The binder covered a largely β-strand surface of an archaeal FabZ, a 3-hydroxyacyl-ACP dehydratase, where methionines and a tyrosine lay among charged side chains.

Target sequence: MRKIDDLKDEKGCLDMNALKQIIPYEYPFLMIDRVEILEKNKIVAIKNVTANEEFFKGHFAGFPIMPGALIVEGMGQAGTLLVRYNLENHYEKDVLAYKIREAKFKEPVFPGMQIKYELALMGQDERGAMLTAVASVNGKEVAEAQMMLAVVSRRDFRSKYSPVYK

The starting design was an 88-residue minibinder that met this surface with three helices and its loops.

Starting sequence: SEDDNKEPADLTDANIRRQAKRIVKKHFALVEPTVKNVELSIKVIEIFLQPDDEEAFDEDLEKYFQKLAKFGLEIQKELLKEAKKADQ

Modelled complex:
């Protein structure tokens, strides 16, 4: 297994191919395109919002605006990466949204905009983490939230909910 | 002897308080414990301690997180007092 730091380029960034080796998301649900900064206590991630996004087909007819829930999903994807960066054997874990608090949506996000996600790790142990999250476009805040993510054994969690055992 | 009638060692108040101290110490090794930074950390913990009446996904995990947050808040309120003294 490659360490997350070994996936960084010479500028310390993670491209989409690196992201897909760390977090268990795939197109079209993958909501971050790259990571510009990854440190023990913070992450800066980028999402380029294009007219080709699948969610614009339904949200809304004749008026494409990014759903606020998917902005928060991008926060969560950046958050799980930051949490995984602080875990031993992160490939053996699932990182799950546990609580999302104080989500605020301040400005709309339209096709052609670039979201910058900035998350700070407020505390973490082997079972979970608390994070703050801000999303901005051109330096103006468009959304914020506070998040608690739970860390569970992948094997134990998935076997408990496996269709074979239900 | 069966341990299923005992509280697991990692869920005792003593163990969770030790974990809270470790987490707070690790955080403020990376973030200077200024009045501003300690106040922000306290505010975030207090948001997660707000009551809700939803059943927890995992009762043991919820108990752990609630105690961890509560002890962490106590520790950080003491740090805030020390940070304020240093500013005077």
């Amino acid at each position: 297994m490659r360490k997350i730091d070994d996936l960084k380029d010479e500028k310390g960034c993670l491209d989409m191919n690196a992201l897909k080796q760390i977090i268990p998301y795939e197109y079209p649900f993958l909501m971050i395109d790259r990571v510009e900064i990854l440190e023990k206590n913070k992450i800066v991630a980028i999402k380029n919002v294009t007219a080709n996004e699948e969610f614009f087909k339904g949200h809304f007819a004749g008026f494409p605006i990014m759903p606020g829930a998917l902005i928060v999903e991008g926060m969560g994807q950046a958050g799980t990466l930051l949490v995984r960066y602080n875990l031993e054997n992160h490939y053996e874990k699932d990182v799950l949204a546990y609580k999302i608090r104080e989500a605020k949506f301040k400005e709309p996000v339209f096709p052609g905009m670039q979201i910058k996600y900035e998350l700070a790790l407020m505390g973490q142990d082997e079972r979970g983490a608390m994070l703050t999250a801000v999303a901005s476009v051109n330096g103006k805040e468009v959304a914020e939230a506070q998040m608690m993510l739970a860390v569970v054994s992948r094997r134990d969690f998935r076997s408990k909910y496996s269709p074979v055992y239900k | 002897s069966e341990d299923d009638n005992k509280e697991p060692a990692d869920l005792t108040d003593a163990n969770i308080r030790r974990q809270a101290k470790r987490i707070v110490k690790k955080h403020f090794a990376l973030v200077e414990p200024t009045v501003k930074n300690v106040e922000l950390s306290i505010k975030v913990i207090e948001i997660f301690l707000q009551p809700d009446d939803e059943e927890a996904f995992d009762e043991d995990l919820e108990k752990y997180f609630q105690k961890l947050a509560k002890f962490g808040l106590e520790i950080q309120k003491e740090l805030l007092k020390e940070a304020k003294k240093a500013d005077q």

Each round made substitutions in the running best binder and was compared with it. All structures and effects on binding came from prediction, not laboratory measurement.

## Round 1: Y64L

Binder Tyr64, in helix 3, hydrogen-bonded to target Asp125 and lay against both it and Arg127. Replacing it with leucine brought a large predicted loss. No reliable pose emerged, perhaps because leucine cannot reproduce that hydrogen bond.

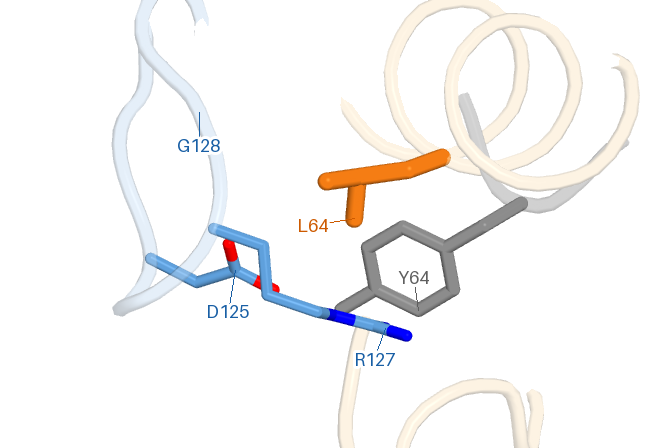
Y64L beside target Asp125, Arg127 and Gly128, with the old side chain gray, the new one orange and target residues blue. In every panel, a dashed line is a polar contact in that particular model; a bond that most other predictions lack is treated as absent in the text.

## Round 2: L11Q

Leu11, in a binder loop, only grazed target Arg127. With glutamine there, the modelled interaction got stronger, and L11Q was carried forward. Gln11 also made little contact, but binder Gln19 gained a hydrogen bond to target Asp125, against which binder Tyr64 stopped packing. The benefit may have been indirect.

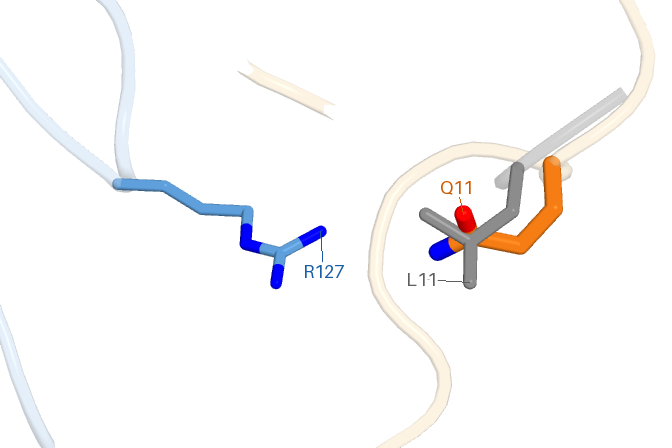
L11Q near target Arg127.

## Round 3: Y64F

Binder Tyr64 still hydrogen-bonded to target Asp125 and rested on Arg127. Phenylalanine was predicted to be very harmful, leaving no dependable pose. Since only the hydroxyl was removed, its bond to the aspartate probably mattered greatly.

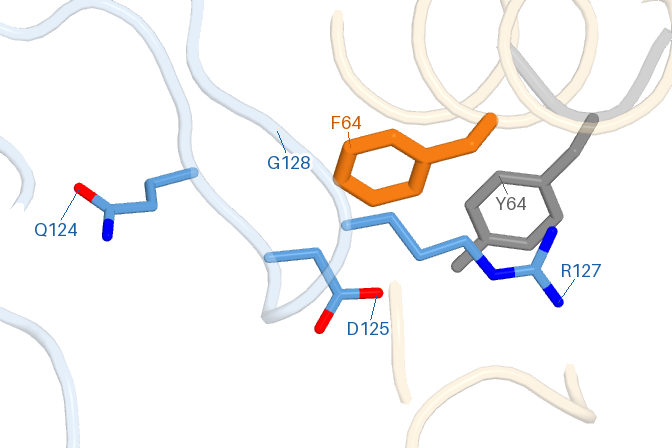
Y64F beside target Gln124, Asp125, Arg127 and Gly128.

## Round 4: D3L, I23L and F48E

Binder Asp3, in a loop, had no lasting target contact, while Ile23 in helix 1 covered target Gly123, Gln124 and Asp125. Binder Phe48, in helix 2, lay against target Lys99, Arg101, Met130, Gln146, Met147 and Met148. Together the substitutions made the modelled interaction much weaker, and the binder could not be placed reliably. Putting a charge among methionines was a plausible cause, but no substitution was isolated.

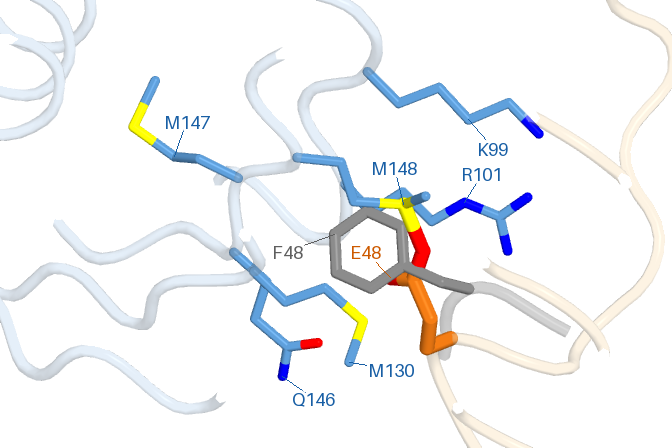
F48E among target Lys99, Arg101, Met130, Gln146, Met147 and Met148.

## Round 5: L61K

Binder Leu61, in helix 3, sat against target Tyr98 and Arg127. Lysine produced a large predicted loss. It kept only the tyrosine contact, and binder Leu40 left target Met122. A positive charge was probably unwelcome beside the arginine.

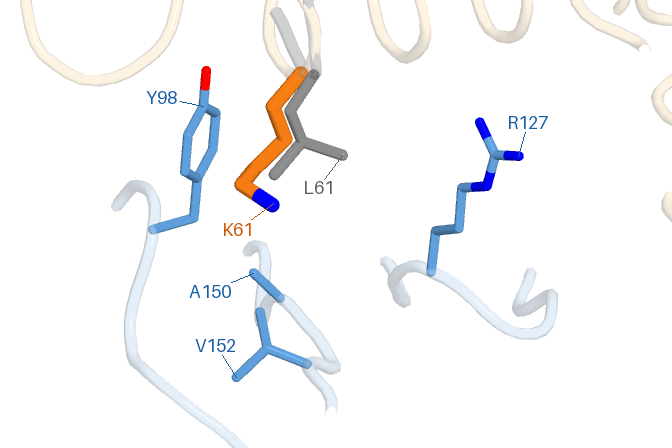
L61K with target Tyr98, Arg127, Ala150 and Val152.

## Round 6: E2D

Glu2, near the binder's amino terminus, made no persistent target contact. Aspartate was predicted to be harmless but no better, and was not kept. It too stayed off the interface, which likely explained the indifference.

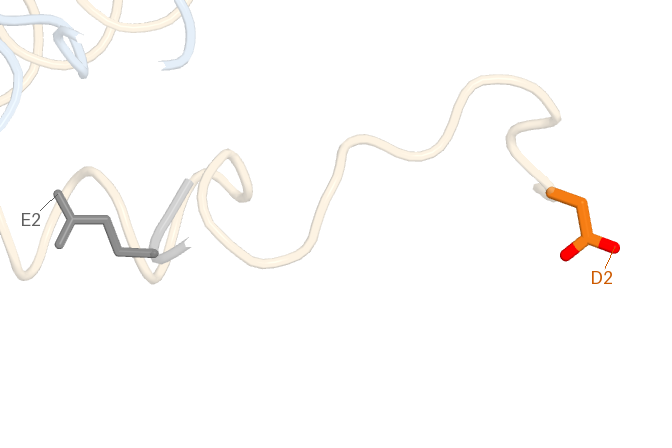
E2D, overlaid on the new pose, with no target residue close enough to draw.

## Round 7: F57S

Binder Phe57, in the loop between helices 2 and 3, leaned on target Tyr98. The modelled interaction got far weaker with serine. No trustworthy pose remained, suggesting that a small polar group could not replace the ring's nonpolar surface.

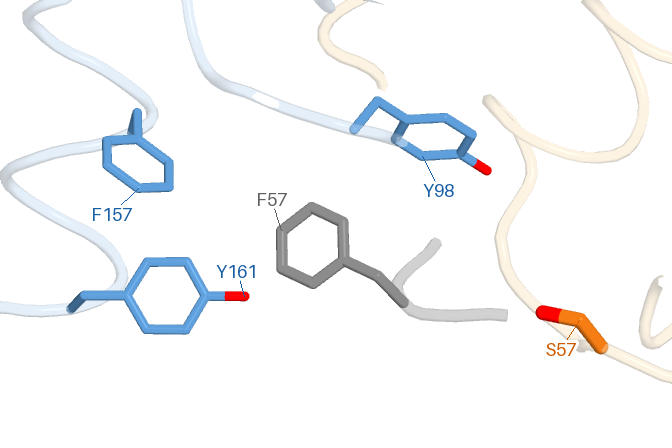
F57S, overlaid on the earlier pose, with target Tyr98, Phe157 and Tyr161.

## Round 8: H27F, Y64N and Q66L

Binder His27, in helix 1, touched target Met122 and hydrogen-bonded to the backbone of Leu121. In binder helix 3, Tyr64 held target Asp125 and Arg127, while Gln66 brushed Lys99. The combination gave a large predicted loss and no settled pose. Losing the tyrosine might have sufficed, given the earlier rounds, but the three effects could not be separated.

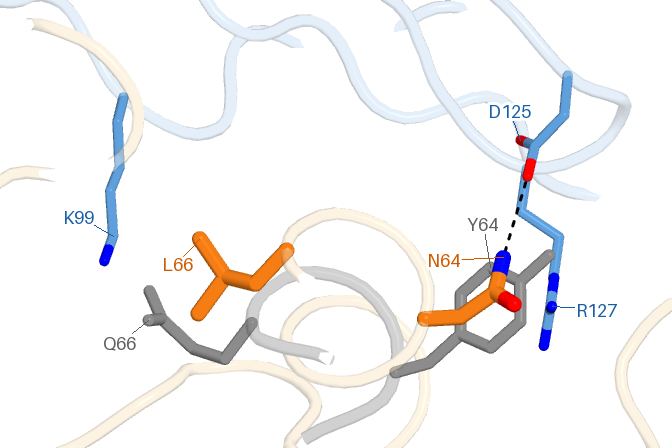
Y64N and Q66L with target Lys99, Asp125 and Arg127.

## Round 9: E55P

Glu55, in the loop after binder helix 2, had no regular partner on the target. Proline gave a predicted gain and joined the running best.

Pro55 scarcely reached target Tyr98, but the backbones of binder Glu54 and Ala56 gained hydrogen bonds to target Lys99 and Tyr98, respectively. Binder Asp53 replaced Asp52 in a salt bridge with target Arg101, and binder Gln19 lost its bond to target Asp125. Proline restricts backbone motion and may have held the loop in a favorable shape.

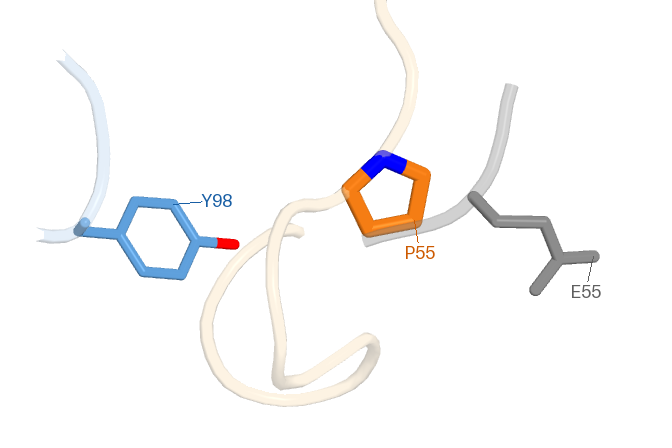
E55P, overlaid on the new pose, near target Tyr98.

## Round 10: E7A, Q11L and A69L

Binder Glu7, in a loop, and Ala69, in helix 3, lacked stable target contacts, whereas Gln11 by now hydrogen-bonded to target Arg127. The set was predicted to be helpful and was carried forward, undoing L11Q.

Ala7 remained free and Leu11 skimmed target Arg127, but Leu69 reached target Met130, as did binder Val44. The backbone of binder Ile47 bonded to target Arg101, and binder Gln19 traded packing on target Asp125 for a hydrogen bond. Better burial of the methionine could explain the gain, although no substitution was tested alone.

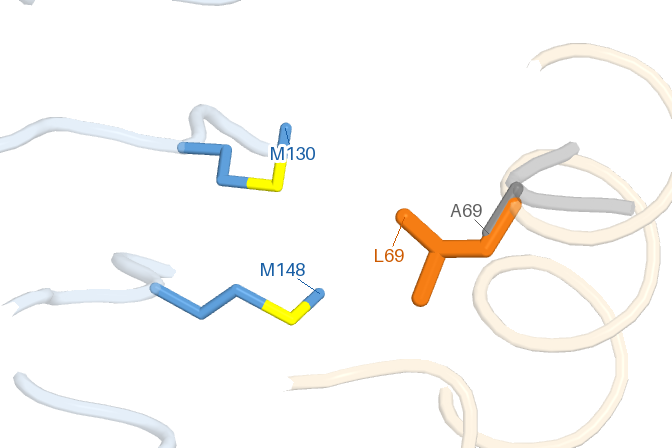
A69L beside target Met130 and Met148.

## Round 11: F48H

Binder Phe48 still occupied the patch around target Met130, Met147 and Met148. Histidine left the modelled interaction about the same and was not adopted. It retained the ring's packing partners except Lys99, while a few contacts shifted elsewhere. A flat aromatic ring apparently served even when more polar.

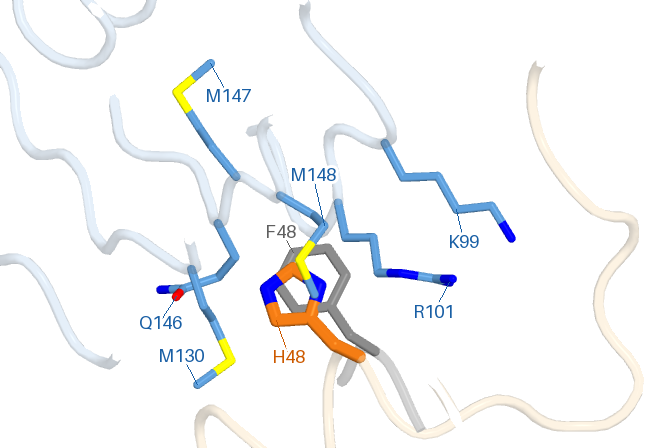
F48H among target Lys99, Arg101, Met130, Gln146, Met147 and Met148.

## Round 12: I45V

Binder Ile45, in helix 2, lay at the fringe of target Met130. Valine brought neither a predicted gain nor a loss, so the running best stood. The contact stayed marginal, and although binder Leu40 slipped off target Met122, the missing methyl group seemed dispensable.

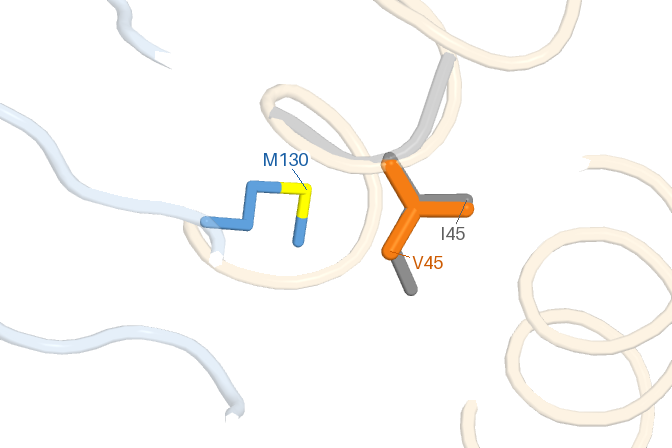
I45V near target Met130.

## Round 13: L30K

Binder Leu30, in helix 1, rested against target Asn41. Lysine was predicted to be harmful. It kept that contact, but the backbones of binder Asp58 and Glu62 lost hydrogen bonds to target Tyr98. Repulsion from nearby target Lys40 may have shifted the binder.

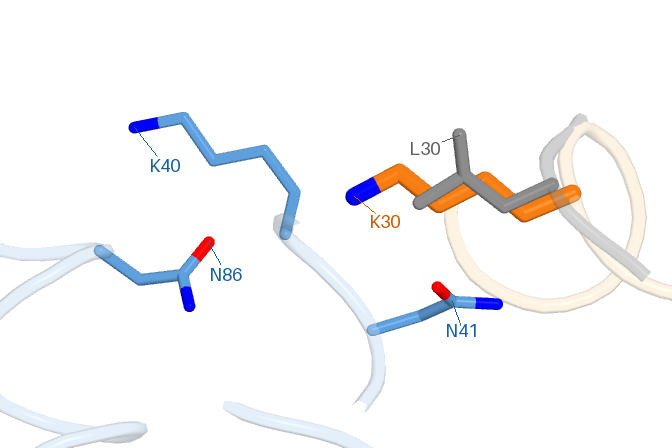
L30K with target Lys40, Asn41 and Asn86.

## Round 14: V44E

Binder Val44, in helix 2, nestled against target Met122, Met130 and Thr132. Glutamate weakened the modelled interaction sharply. It lost Met130, and binder His27, Leu40 and Ile47 each lost a contact too. This mostly nonpolar site probably could not compensate for burying a carboxylate.

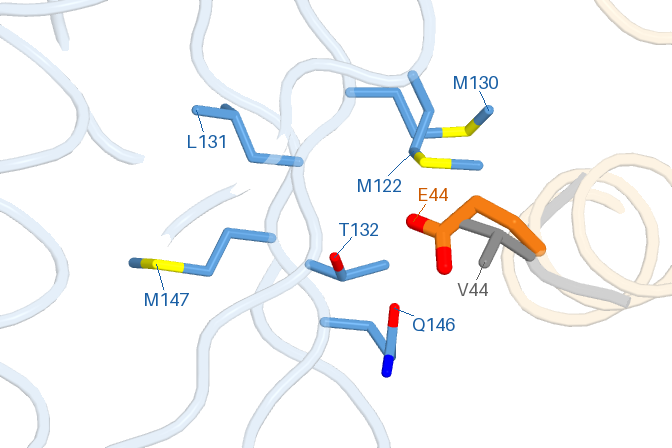
V44E among target Met122, Met130, Leu131, Thr132, Gln146 and Met147.

## Round 15: H27L

Binder His27 combined packing on target Met122 with a hydrogen bond to the Leu121 backbone. A predicted loss followed the change to leucine. The packing survived, but that bond disappeared, as did one from the backbone of binder Asp58 to target Tyr98. Nonpolar contact alone appeared insufficient here.

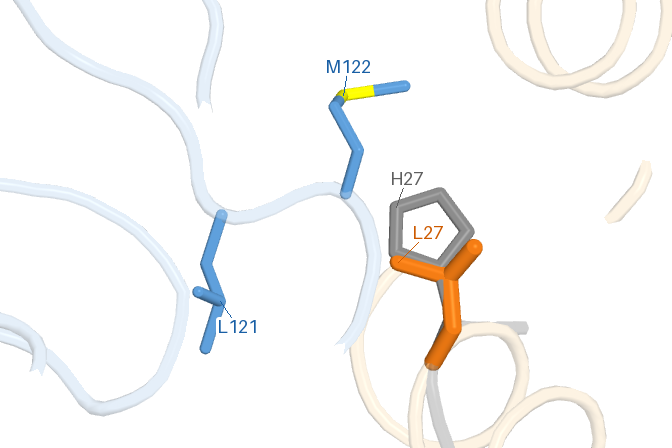
H27L beside target Leu121 and Met122.

## Round 16: F48L

Binder Phe48 spanned target Lys99, Arg101, Met130 and Gln146 through Met148. Leucine was predicted to be very harmful. It stopped packing on Lys99 and Gln146, though its backbone bonded to Lys99. Binder Val44 left target Met130, and nearby polar contacts rearranged. Since histidine was tolerated, ring shape probably mattered more than hydrophobicity.

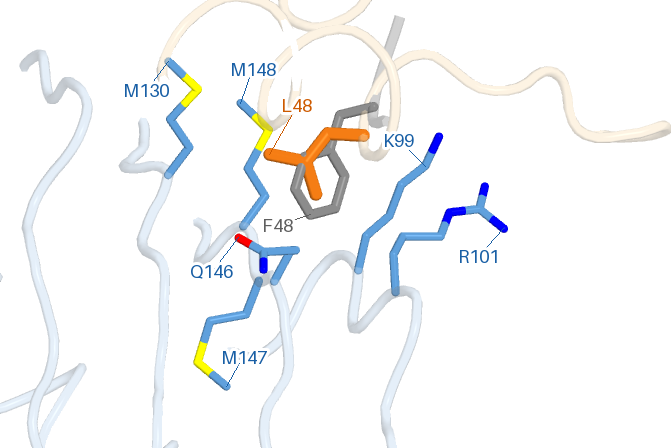
F48L among target Lys99, Arg101, Met130, Gln146, Met147 and Met148.

## The resulting design

The best design came from round 10 and differed from the start by E7A, E55P and A69L. Its interface was modelled with confidence, and its predicted binding was far stronger than the starting design's.

Final sequence: SEDDNKAPADLTDANIRRQAKRIVKKHFALVEPTVKNVELSIKVIEIFLQPDDEPAFDEDLEKYFQKLLKFGLEIQKELLKEAKKADQ

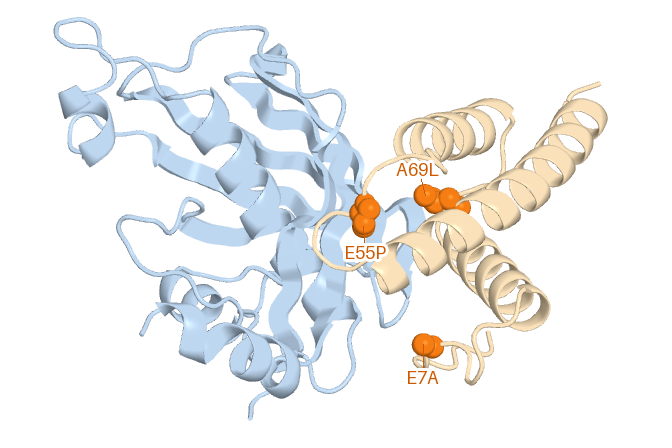
The final complex, with the target pale blue, the binder pale orange and side chains that differ from the start as orange spheres.

The predictions favored an aromatic ring at binder position 48, phenylalanine or histidine, and nonpolar side chains at 44 and possibly 69, over the target's methionines. Around target Tyr98, they favored binder Phe57 and Leu61, with Pro55 apparently shaping a loop that bonded to Tyr98 and presented Asp53 to target Lys99 and Arg101. They also favored two polar anchors, binder Tyr64 to target Asp125 and binder His27 to the backbone of target Leu121. Removing those hydrogen bonds, losing the rings at binder positions 48 or 57, or placing glutamate at 44 or lysine at 30 or 61 were the changes to avoid.